User: The target is a putative bacterial enzyme, possibly just one domain of it, and the binder is an 82-residue minibinder.

Target sequence: MKIREFEIRDTETIVALWTQCGLVKPWNNPYKDITTKLAQGADLFLVAEVDSNIVASVMGGYEGHRGWANYLVVEPSKQGKGYGQQLMGELELRLKEKGCPKINLQVRSSNKKVIEFYLNQGFQVDDSVSLGKRLDGVSYQA

Starting design: MTKEEAIKEFEELEKELEELAKEVAKLAEKNKEEAIAILKLLAGLYKWYYEFFKEAGDENMEAKLKELFEDIEKQRKKVEKQ

Structure prediction before any mutation:
Amino acid sequence: MKIREFEIRDTETIVALWTQCGLVKPWNNPYKDITTKLAQGADLFLVAEVDSNIVASVMGGYEGHRGWANYLVVEPSKQGKGYGQQLMGELELRLKEKGCPKINLQVRSSNKKVIEFYLNQGFQVDDSVSLGKRLDGVSYQA
Amino acid sequence: MTKEEAIKEFEELEKELEELAKEVAKLAEKNKEEAIAILKLLAGLYKWYYEFFKEAGDENMEAKLKELFEDIEKQRKKVEKQ
């Protein structure tokens, strides 16, 4: 398995992978997400290749205080092979090289399988609440 | 998302996308493959909004996004032929 930075030529593959994994919501333009990530710094936007095919990706970041992992995806037919764990390990190493002391992420509280995946890798549930506020005027109406 | 919210979202991006498209013309002389990849990203972005507005029934925005998509595709094909 080879881990490298996302390159713009990967765009359609990554959008397809996000879509297969259920991460693309009807109100979310995935091409906009890629465009804005590239504009802000994509050196922690990582892809994992096996036999020259992208099998996993993570949109990592370091905002100066904490590292973040967003959109960790593994191709459904390739899950259970440790690719997600290896990709997260590489993101952690690159964050450590930048002097980042802690990596954060969010998981829906109902997604027990994904929570266990991260707990088994040494993540802990923080003693805090997560609060969000929309700044773009978009209204969620579930 | 409402069509009004999508219009606002797109309008906030529009200036930056136009500037990126101009920069791609210069980039195509130095790095053709990267220029093509950026043009494909822009095409995907415009096509997503085109499909949104088509489904929402906003004929004006649908037509606008269709033209933007077609212009980017013409630019990409021109660069591929260089």
């Amino acid at each position: 398995m080879k881990i490298r930075e996302f390159e713009i030529r990967d765009t359609e593959t990554i959008v397809a992978l996000w879509t297969q994994c259920g991460l693309v919501k009807p109100w979310n333009n995935p091409y906009k997400d890629i465009t804005t990530k590239l504009a802000q710094g994509a050196d922690l936007f990582l892809v994992a290749e096996v036999d020259s095919n992208i099998v996993a990706s993570v949109m990592g970041g370091y905002e100066g205080h904490r590292g973040w992992a967003n959109y960790l995806v593994v191709e459904p037919s390739k899950q259970g092979k440790g690719y997600g764990q290896q990709l997260m390990g590489e993101l952690e190493l690159r964050l450590k090289e930048k002097g980042c002391p802690k990596i954060n992420l969010q998981v829906r509280s109902s997604n027990k399988k994904v929570i266990e995946f991260y707990l088994n890798q040494g993540f802990q549930v923080d003693d805090s609440v997560s609060l969000g506020k929309r700044l773009d005027g978009v209204s969620y109406q579930a | 998302m409402t069509k009004e919210e999508a219009i606002k979202e797109f309008e906030e991006l529009e200036k930056e996308l136009e500037e990126l498209a101009k920069e791609v013309a210069k980039l195509a002389e130095k790095n053709k493959e990267e220029a093509i990849a950026i043009l494909k990203l822009l095409a995907g972005l415009y096509k997503w909004y085109y499909e949104f507005f088509k489904e929402a029934g906003d004929e004006n925005m649908e037509a606008k996004l269709k033209e933007l998509f077609e212009d980017i595709e013409k630019q990409r094909k021109k660069v591929e032929k260089q």

How does this design sit on the target?

Expert: It binds in the model through its first two helices. On helix 1, E5 touches target V138, while E9 and L13 lie against target K32. On helix 2, A37 meets target I8 and R9, I38 meets I8, and L41 rests on target I8, Y31 and I34. Further along, L45 covers target Y31 and T35, and W48 lies on the target loop of W27, N28 and N29.

All structures and binding outcomes here are predictions from modelled interfaces, not measurements. Each round changes the best binder so far, called the template, and is compared with it.

User: What does E9->D/L45->S do?

Expert: E9 starts against target K32, and L45 against Y31 and T35. The predicted effect is neutral, so the template stays. D9 forms a salt bridge with target K32, and S45 hydrogen-bonds to target N29 while still touching Y31. These polar gains may just offset the lost leucine packing.

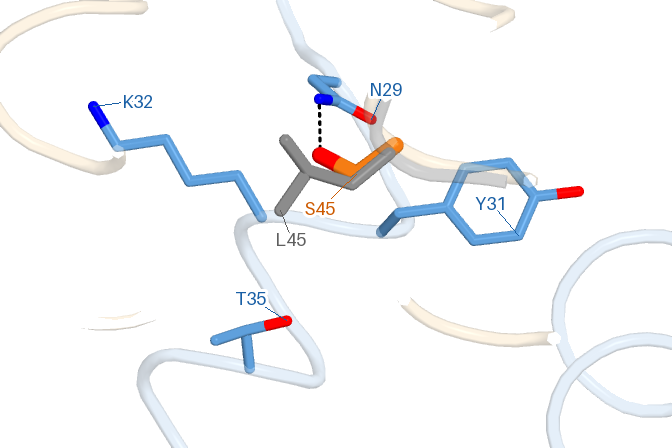
L45->S beside target N29, Y31, K32 and T35, with the old side chain gray, the new one orange and target residues blue. Dashes in these pictures mark polar contacts in a single prediction; the discussion ignores those that don't recur across predictions.

User: And L13->Y/Y49->V?

Expert: L13 leans on target K32, and Y49 only grazes N29 and K32. The pair is expected to reduce affinity sharply and is dropped. No reliable binding pose emerges, so crowding by the larger tyrosine is only a guess.

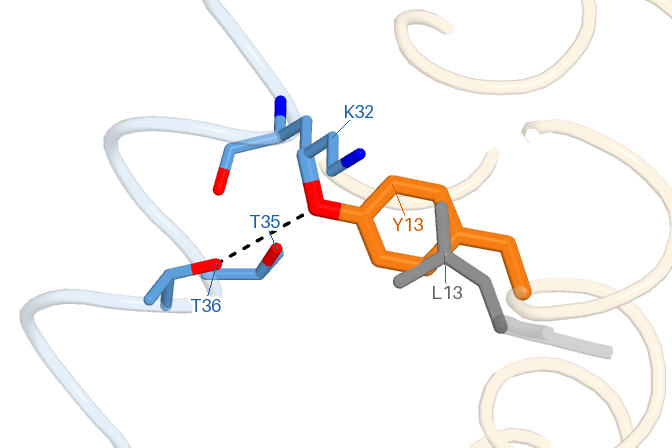
L13->Y near target K32, T35 and T36.

User: How about E9->G/A37->R?

Expert: E9 touches target K32, and A37 sits against I8 and R9. The predicted effect is strongly negative, and the binder cannot be placed with confidence. Glycine may destabilize helix 1, while arginine may bring unwelcome bulk and positive charge beside target R9.

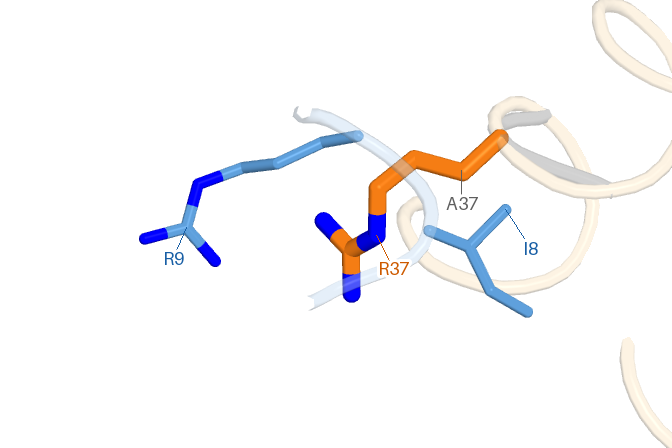
A37->R near target I8 and R9, with the variant laid onto the template's pose.

User: What happens with M1->L/L45->R?

Expert: M1 brushes target W27, while L45 covers Y31 and T35. This round is expected to reduce affinity greatly. There is no dependable pose to inspect, but a long, charged arginine plausibly fits poorly so near target K32.

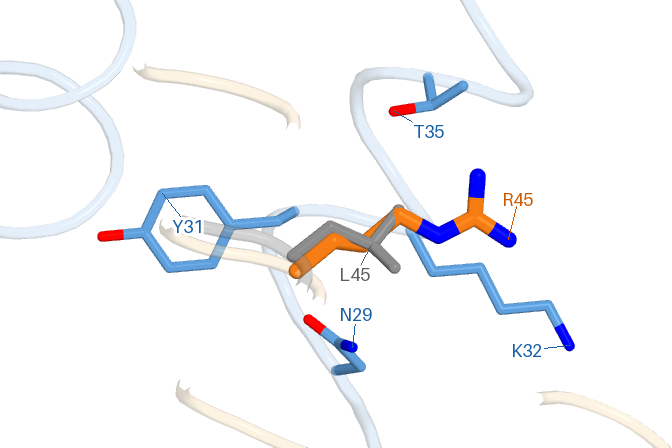
L45->R among target N29, Y31, K32 and T35.

User: And L41->Y/W48->E?

Expert: L41 rests on target I8, Y31 and I34, and W48 on the loop from W27 to N29. A large negative effect is predicted, leaving the starting design as the template. The pose is uncertain. Burying a hydroxyl at 41 or losing the broad ring at 48 could each be costly.

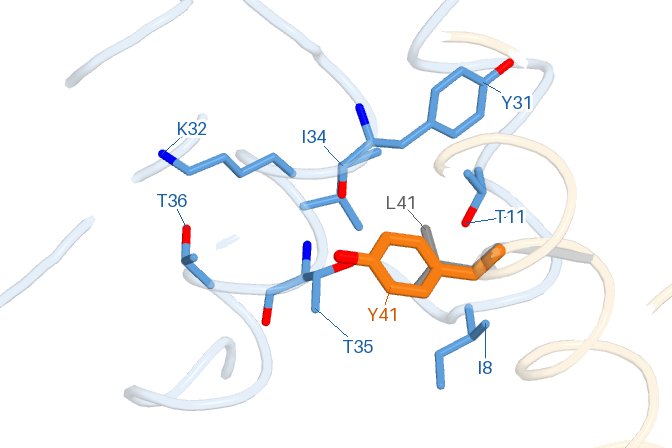
L41->Y laid onto the template's pose, near target I8, T11, Y31, I34 and T35.

User: What about G44->A/L45->T?

Expert: G44 hardly reaches target Y31, and L45 touches Y31 and T35. The predicted effect is positive, and both changes enter the template. A44 and T45 each lie against target Y31, while binder L13 gains target T35 and binder Y49 gains target N29. Alanine probably steadies the helix and adds packing, and the shorter threonine may let neighbors settle closer, but their shares cannot be separated.

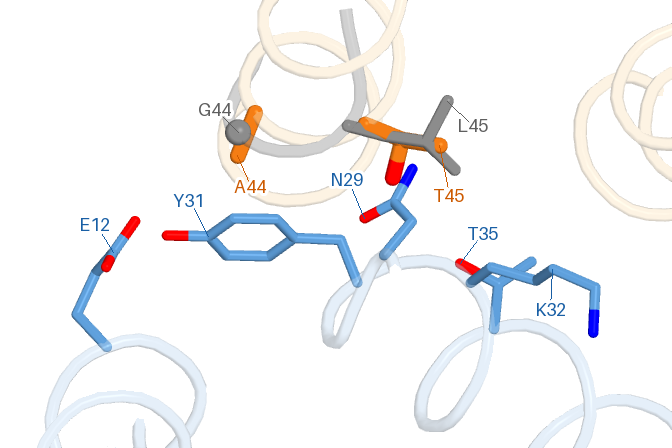
G44->A/L45->T beside target E12, N29, Y31, K32 and T35.

User: What does L13->Y/T45->R do from there?

Expert: L13 now touches target K32 and T35, and T45 touches Y31. These changes are expected to reduce affinity substantially, so neither is kept. R45 hydrogen-bonds to target N29 and T35, but Y13 has no lasting contact, binder A37 loses target R9, and binder W48 loses target W27. The larger side chains may shift the binder, trading wider fit for local bonds.

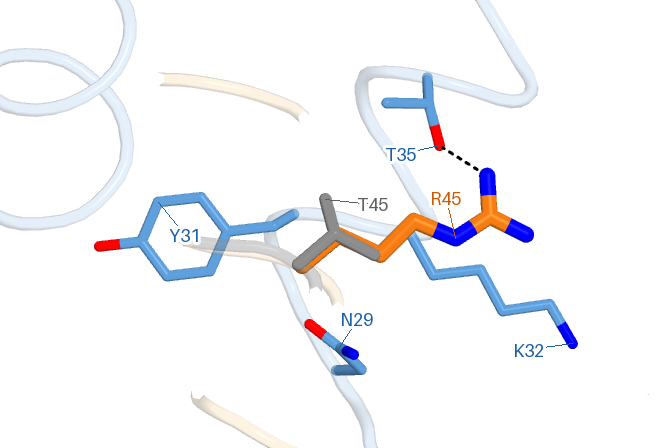
T45->R among target N29, Y31, K32 and T35.

User: And E16->L/A44->Y?

Expert: E16 hydrogen-bonds to target T36 and touches A39, while A44 meets target Y31. Predicted affinity is about unchanged, and the template stands. L16 lies on target T36 and A39 without the hydrogen bond, and Y44 keeps target Y31 while hydrogen-bonding to target E12. Position 44 apparently has room for a ring, though gains and losses may cancel.

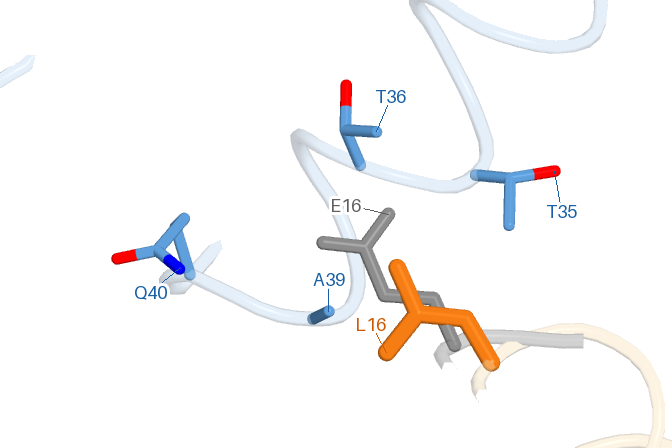
E16->L near target T35, T36, A39 and Q40.

User: How does K30->E/A44->E fare?

Expert: K30 has no regular partner on the target, and A44 touches target Y31. The effect is predicted to be strongly negative, and the pair is discarded. E30 stays out of contact, while E44 keeps target Y31 but sits close to target E12. Repulsion between these acids is a likely cause, especially as uncharged tyrosine seems tolerated at 44, although K30->E could contribute.

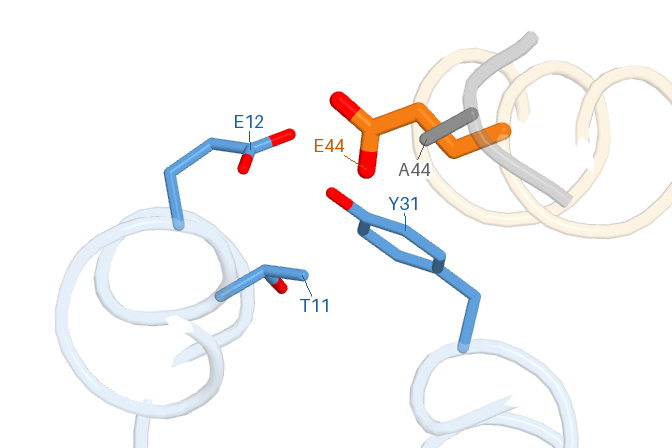
A44->E beside target T11, E12 and Y31.

User: What about M1->V/A37->G?

Expert: M1 skims target W27, and A37 rests on I8 and R9. Together the changes are expected to reduce affinity markedly, so the template holds. V1 settles on target W27, but G37 scarcely reaches target I8, and binder L41 loses I8 too. Removing alanine's methyl group may loosen both helix 2 and its seat on the target.

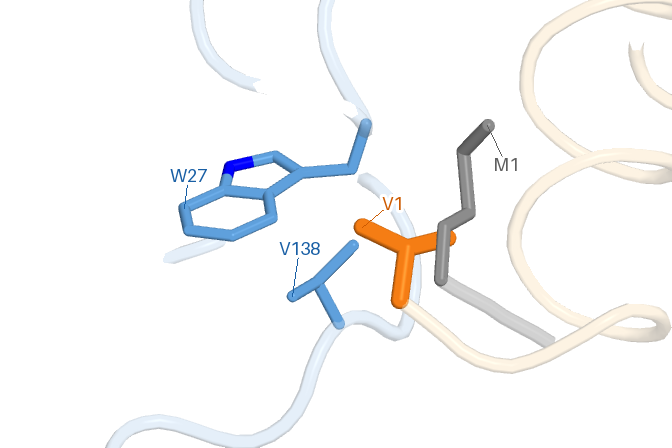
M1->V near target W27 and V138.

User: And K8->R/W48->Y?

Expert: K8 is in marginal contact with target D136, while W48 spans target W27, N28 and N29. The predicted effect is large and negative, and neither change stays. R8 finds no steady partner, Y48 keeps only target N29, and binder L41 loses target Y31 and I34. The smaller ring may cover too little of the loop to hold helix 2 in position.

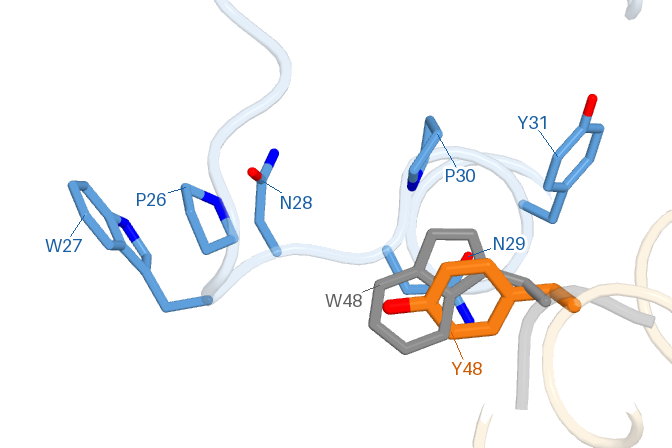
W48->Y beside target residues P26 through Y31.

User: What comes of I38->M/L41->M?

Expert: Both old residues touch target I8, and L41 also meets Y31 and I34. This pair is expected to reduce affinity considerably and is set aside. Both methionines keep target I8, but M41 trades Y31 and I34 for target T11 and L38. Hydrophobicity alone seems insufficient here, and flexible chains may fit less well than branched ones.

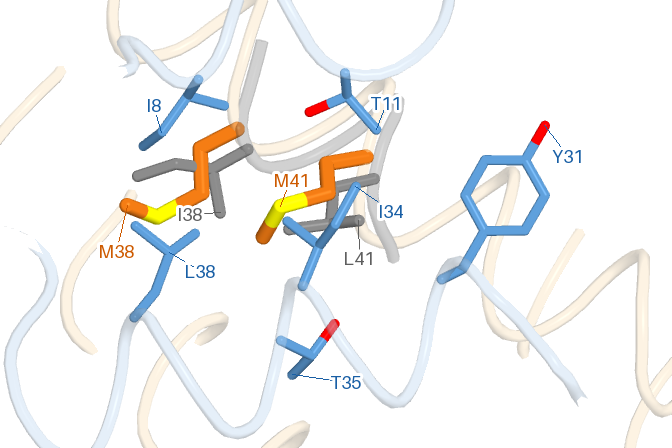
I38->M/L41->M among target I8, T11, Y31, I34, T35 and L38.

User: And M1->I/E9->W?

Expert: M1 lightly touches target W27, and E9 lies along target K32. Prediction gives a strongly negative effect, so the template is retained. Without a trustworthy pose, contacts cannot explain it, though replacing an acid beside lysine with a bulky ring could be unfavorable.

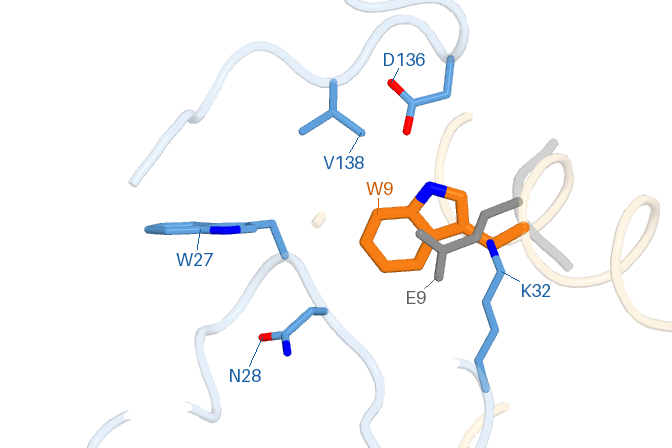
E9->W near target W27, N28, K32, D136 and V138.

User: What does L41->F/L65->F do?

Expert: L41 sits on target I8, Y31 and I34, while L65, on helix 3, has no stable target contact. The pair is expected to enhance affinity and joins the template. F41 keeps those partners and adds target T11 and T35, while F65 stays off the interface. Binder E9 gains a hydrogen bond to target N29, and binder E16 and L20 reach target T35 and I8, respectively, although binder A37, W48 and Y49 give up some packing. The rigid, nonpolar ring at 41 probably fills this patch better, but an indirect role for F65 remains possible.

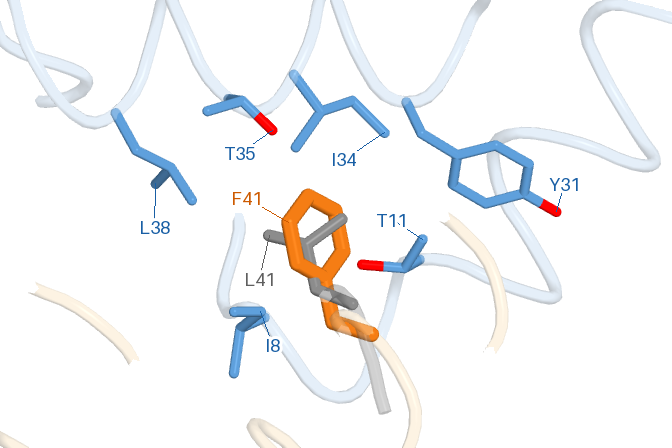
L41->F among target I8, T11, Y31, I34, T35 and L38.

User: How about L13->I/E16->H?

Expert: L13 touches target K32 and T35, and E16 touches T35 and A39. Little difference in affinity is predicted, and the changes are not adopted. I13 keeps the same partners, H16 retains only target A39, and binder L17 picks up target T35, which may compensate.

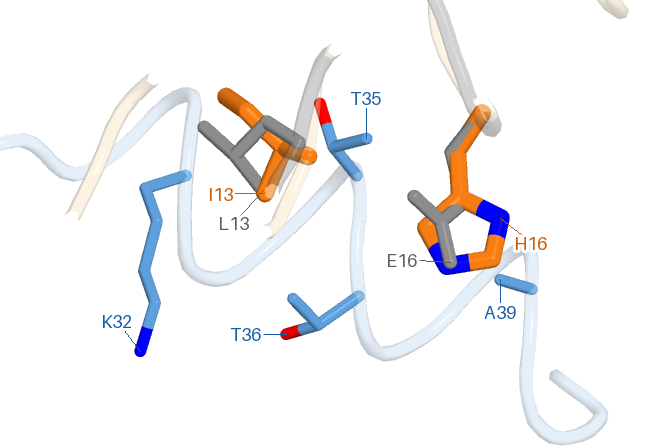
L13->I/E16->H beside target K32, T35, T36 and A39.

User: And Y50->E/F69->H?

Expert: Neither old residue is in steady contact with the target. The predicted effect is neutral, leaving the template as it is. The new residues also lie outside the interface, which probably explains the tolerance, though binder W48 gains target P30.

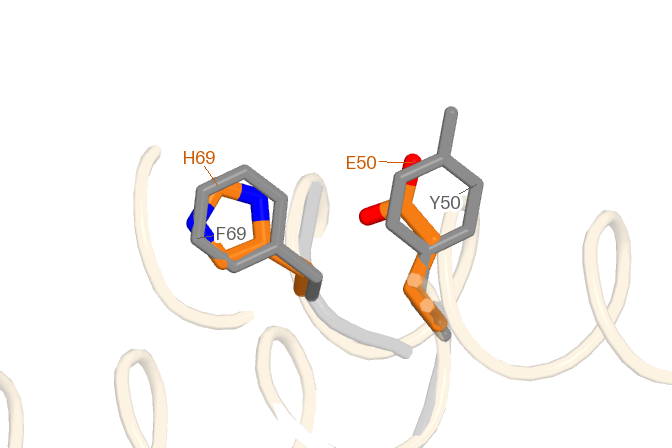
Y50->E/F69->H, with no target residue close enough to be drawn.

User: What happens with A6->V/F41->L?

Expert: A6 has no consistent target contact, while F41 spans target I8, T11, Y31, I34 and T35. Here the predicted effect is negative, so the template keeps A6 and F41. V6 remains out of contact, L41 loses target T11 and T35, and the contacts that binder E9, E16 and L20 gained alongside F41 disappear. This supports a preference for phenylalanine at 41, although A6->V prevents a clean comparison.

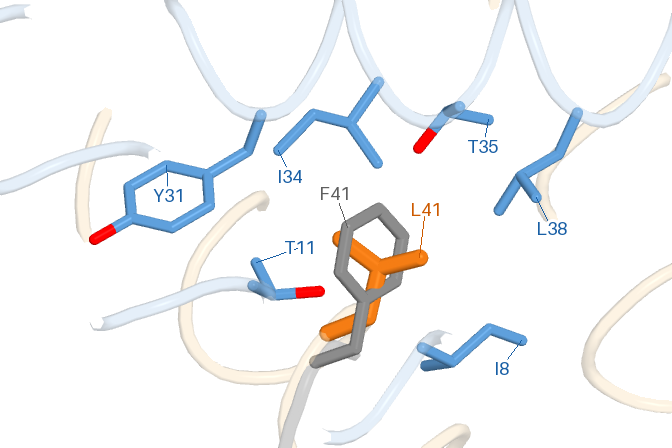
F41->L among target I8, T11, Y31, I34, T35 and L38.

User: And L13->I/Y50->E?

Expert: L13 lies on target K32 and T35, and Y50 has no settled target partner. Affinity is expected to stay about level, and the template is unchanged. I13 preserves both contacts and E50 adds none, suggesting that either branched aliphatic residue serves at 13.

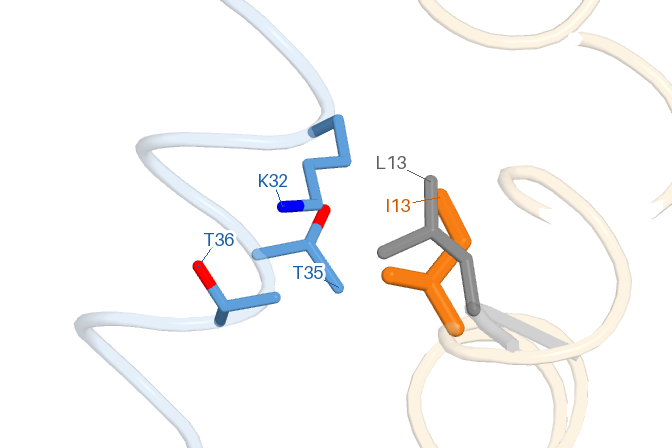
L13->I beside target K32, T35 and T36.

User: Which design comes out best overall?

Expert: It carries L41->F/G44->A/L45->T/L65->F, which together are expected to enhance affinity greatly over the start, and its interface is predicted with confidence.

Final design: MTKEEAIKEFEELEKELEELAKEVAKLAEKNKEEAIAILKFLAATYKWYYEFFKEAGDENMEAKFKELFEDIEKQRKKVEKQ

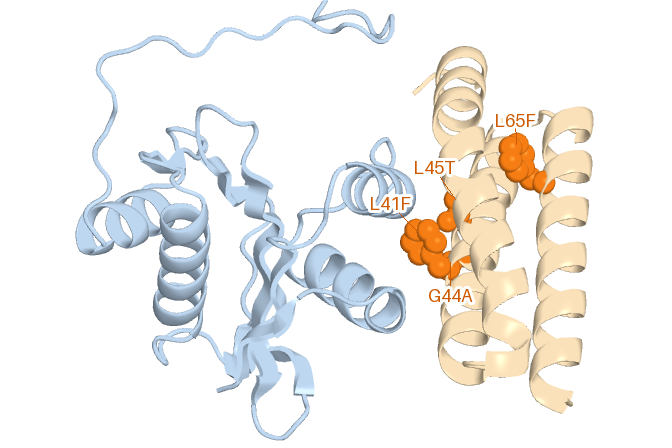
The whole final complex, with the target pale blue, the binder pale orange and side chains that differ from the start as orange spheres.

User: What does this target want from a binder?

Expert: Since changes come in pairs, preferences at single positions are inferences. The predictions favor phenylalanine at binder position 41, covering target I8, T11, Y31, I34 and T35. Nearby, they favor compact A44 and T45 against target Y31, small A37 against target R9, and aliphatic L20 and I38 against target I8. Binder W48 supplies a broad ring over target N29 and Y31, and binder Y49 hydrogen-bonds to N29. On helix 1, they favor an acid at 9 beside target K32, and leucine or isoleucine at 13 against target K32 and T35. Binder positions 16, 50 and 69 appear more forgiving.

The predictions disfavor designs with arginine at 45, tyrosine at 13, glutamate at 44 near target E12, glycine or arginine at 37, or glycine or tryptophan at 9. They also argue against methionine or tyrosine at 41, and against replacing W48 with a smaller side chain.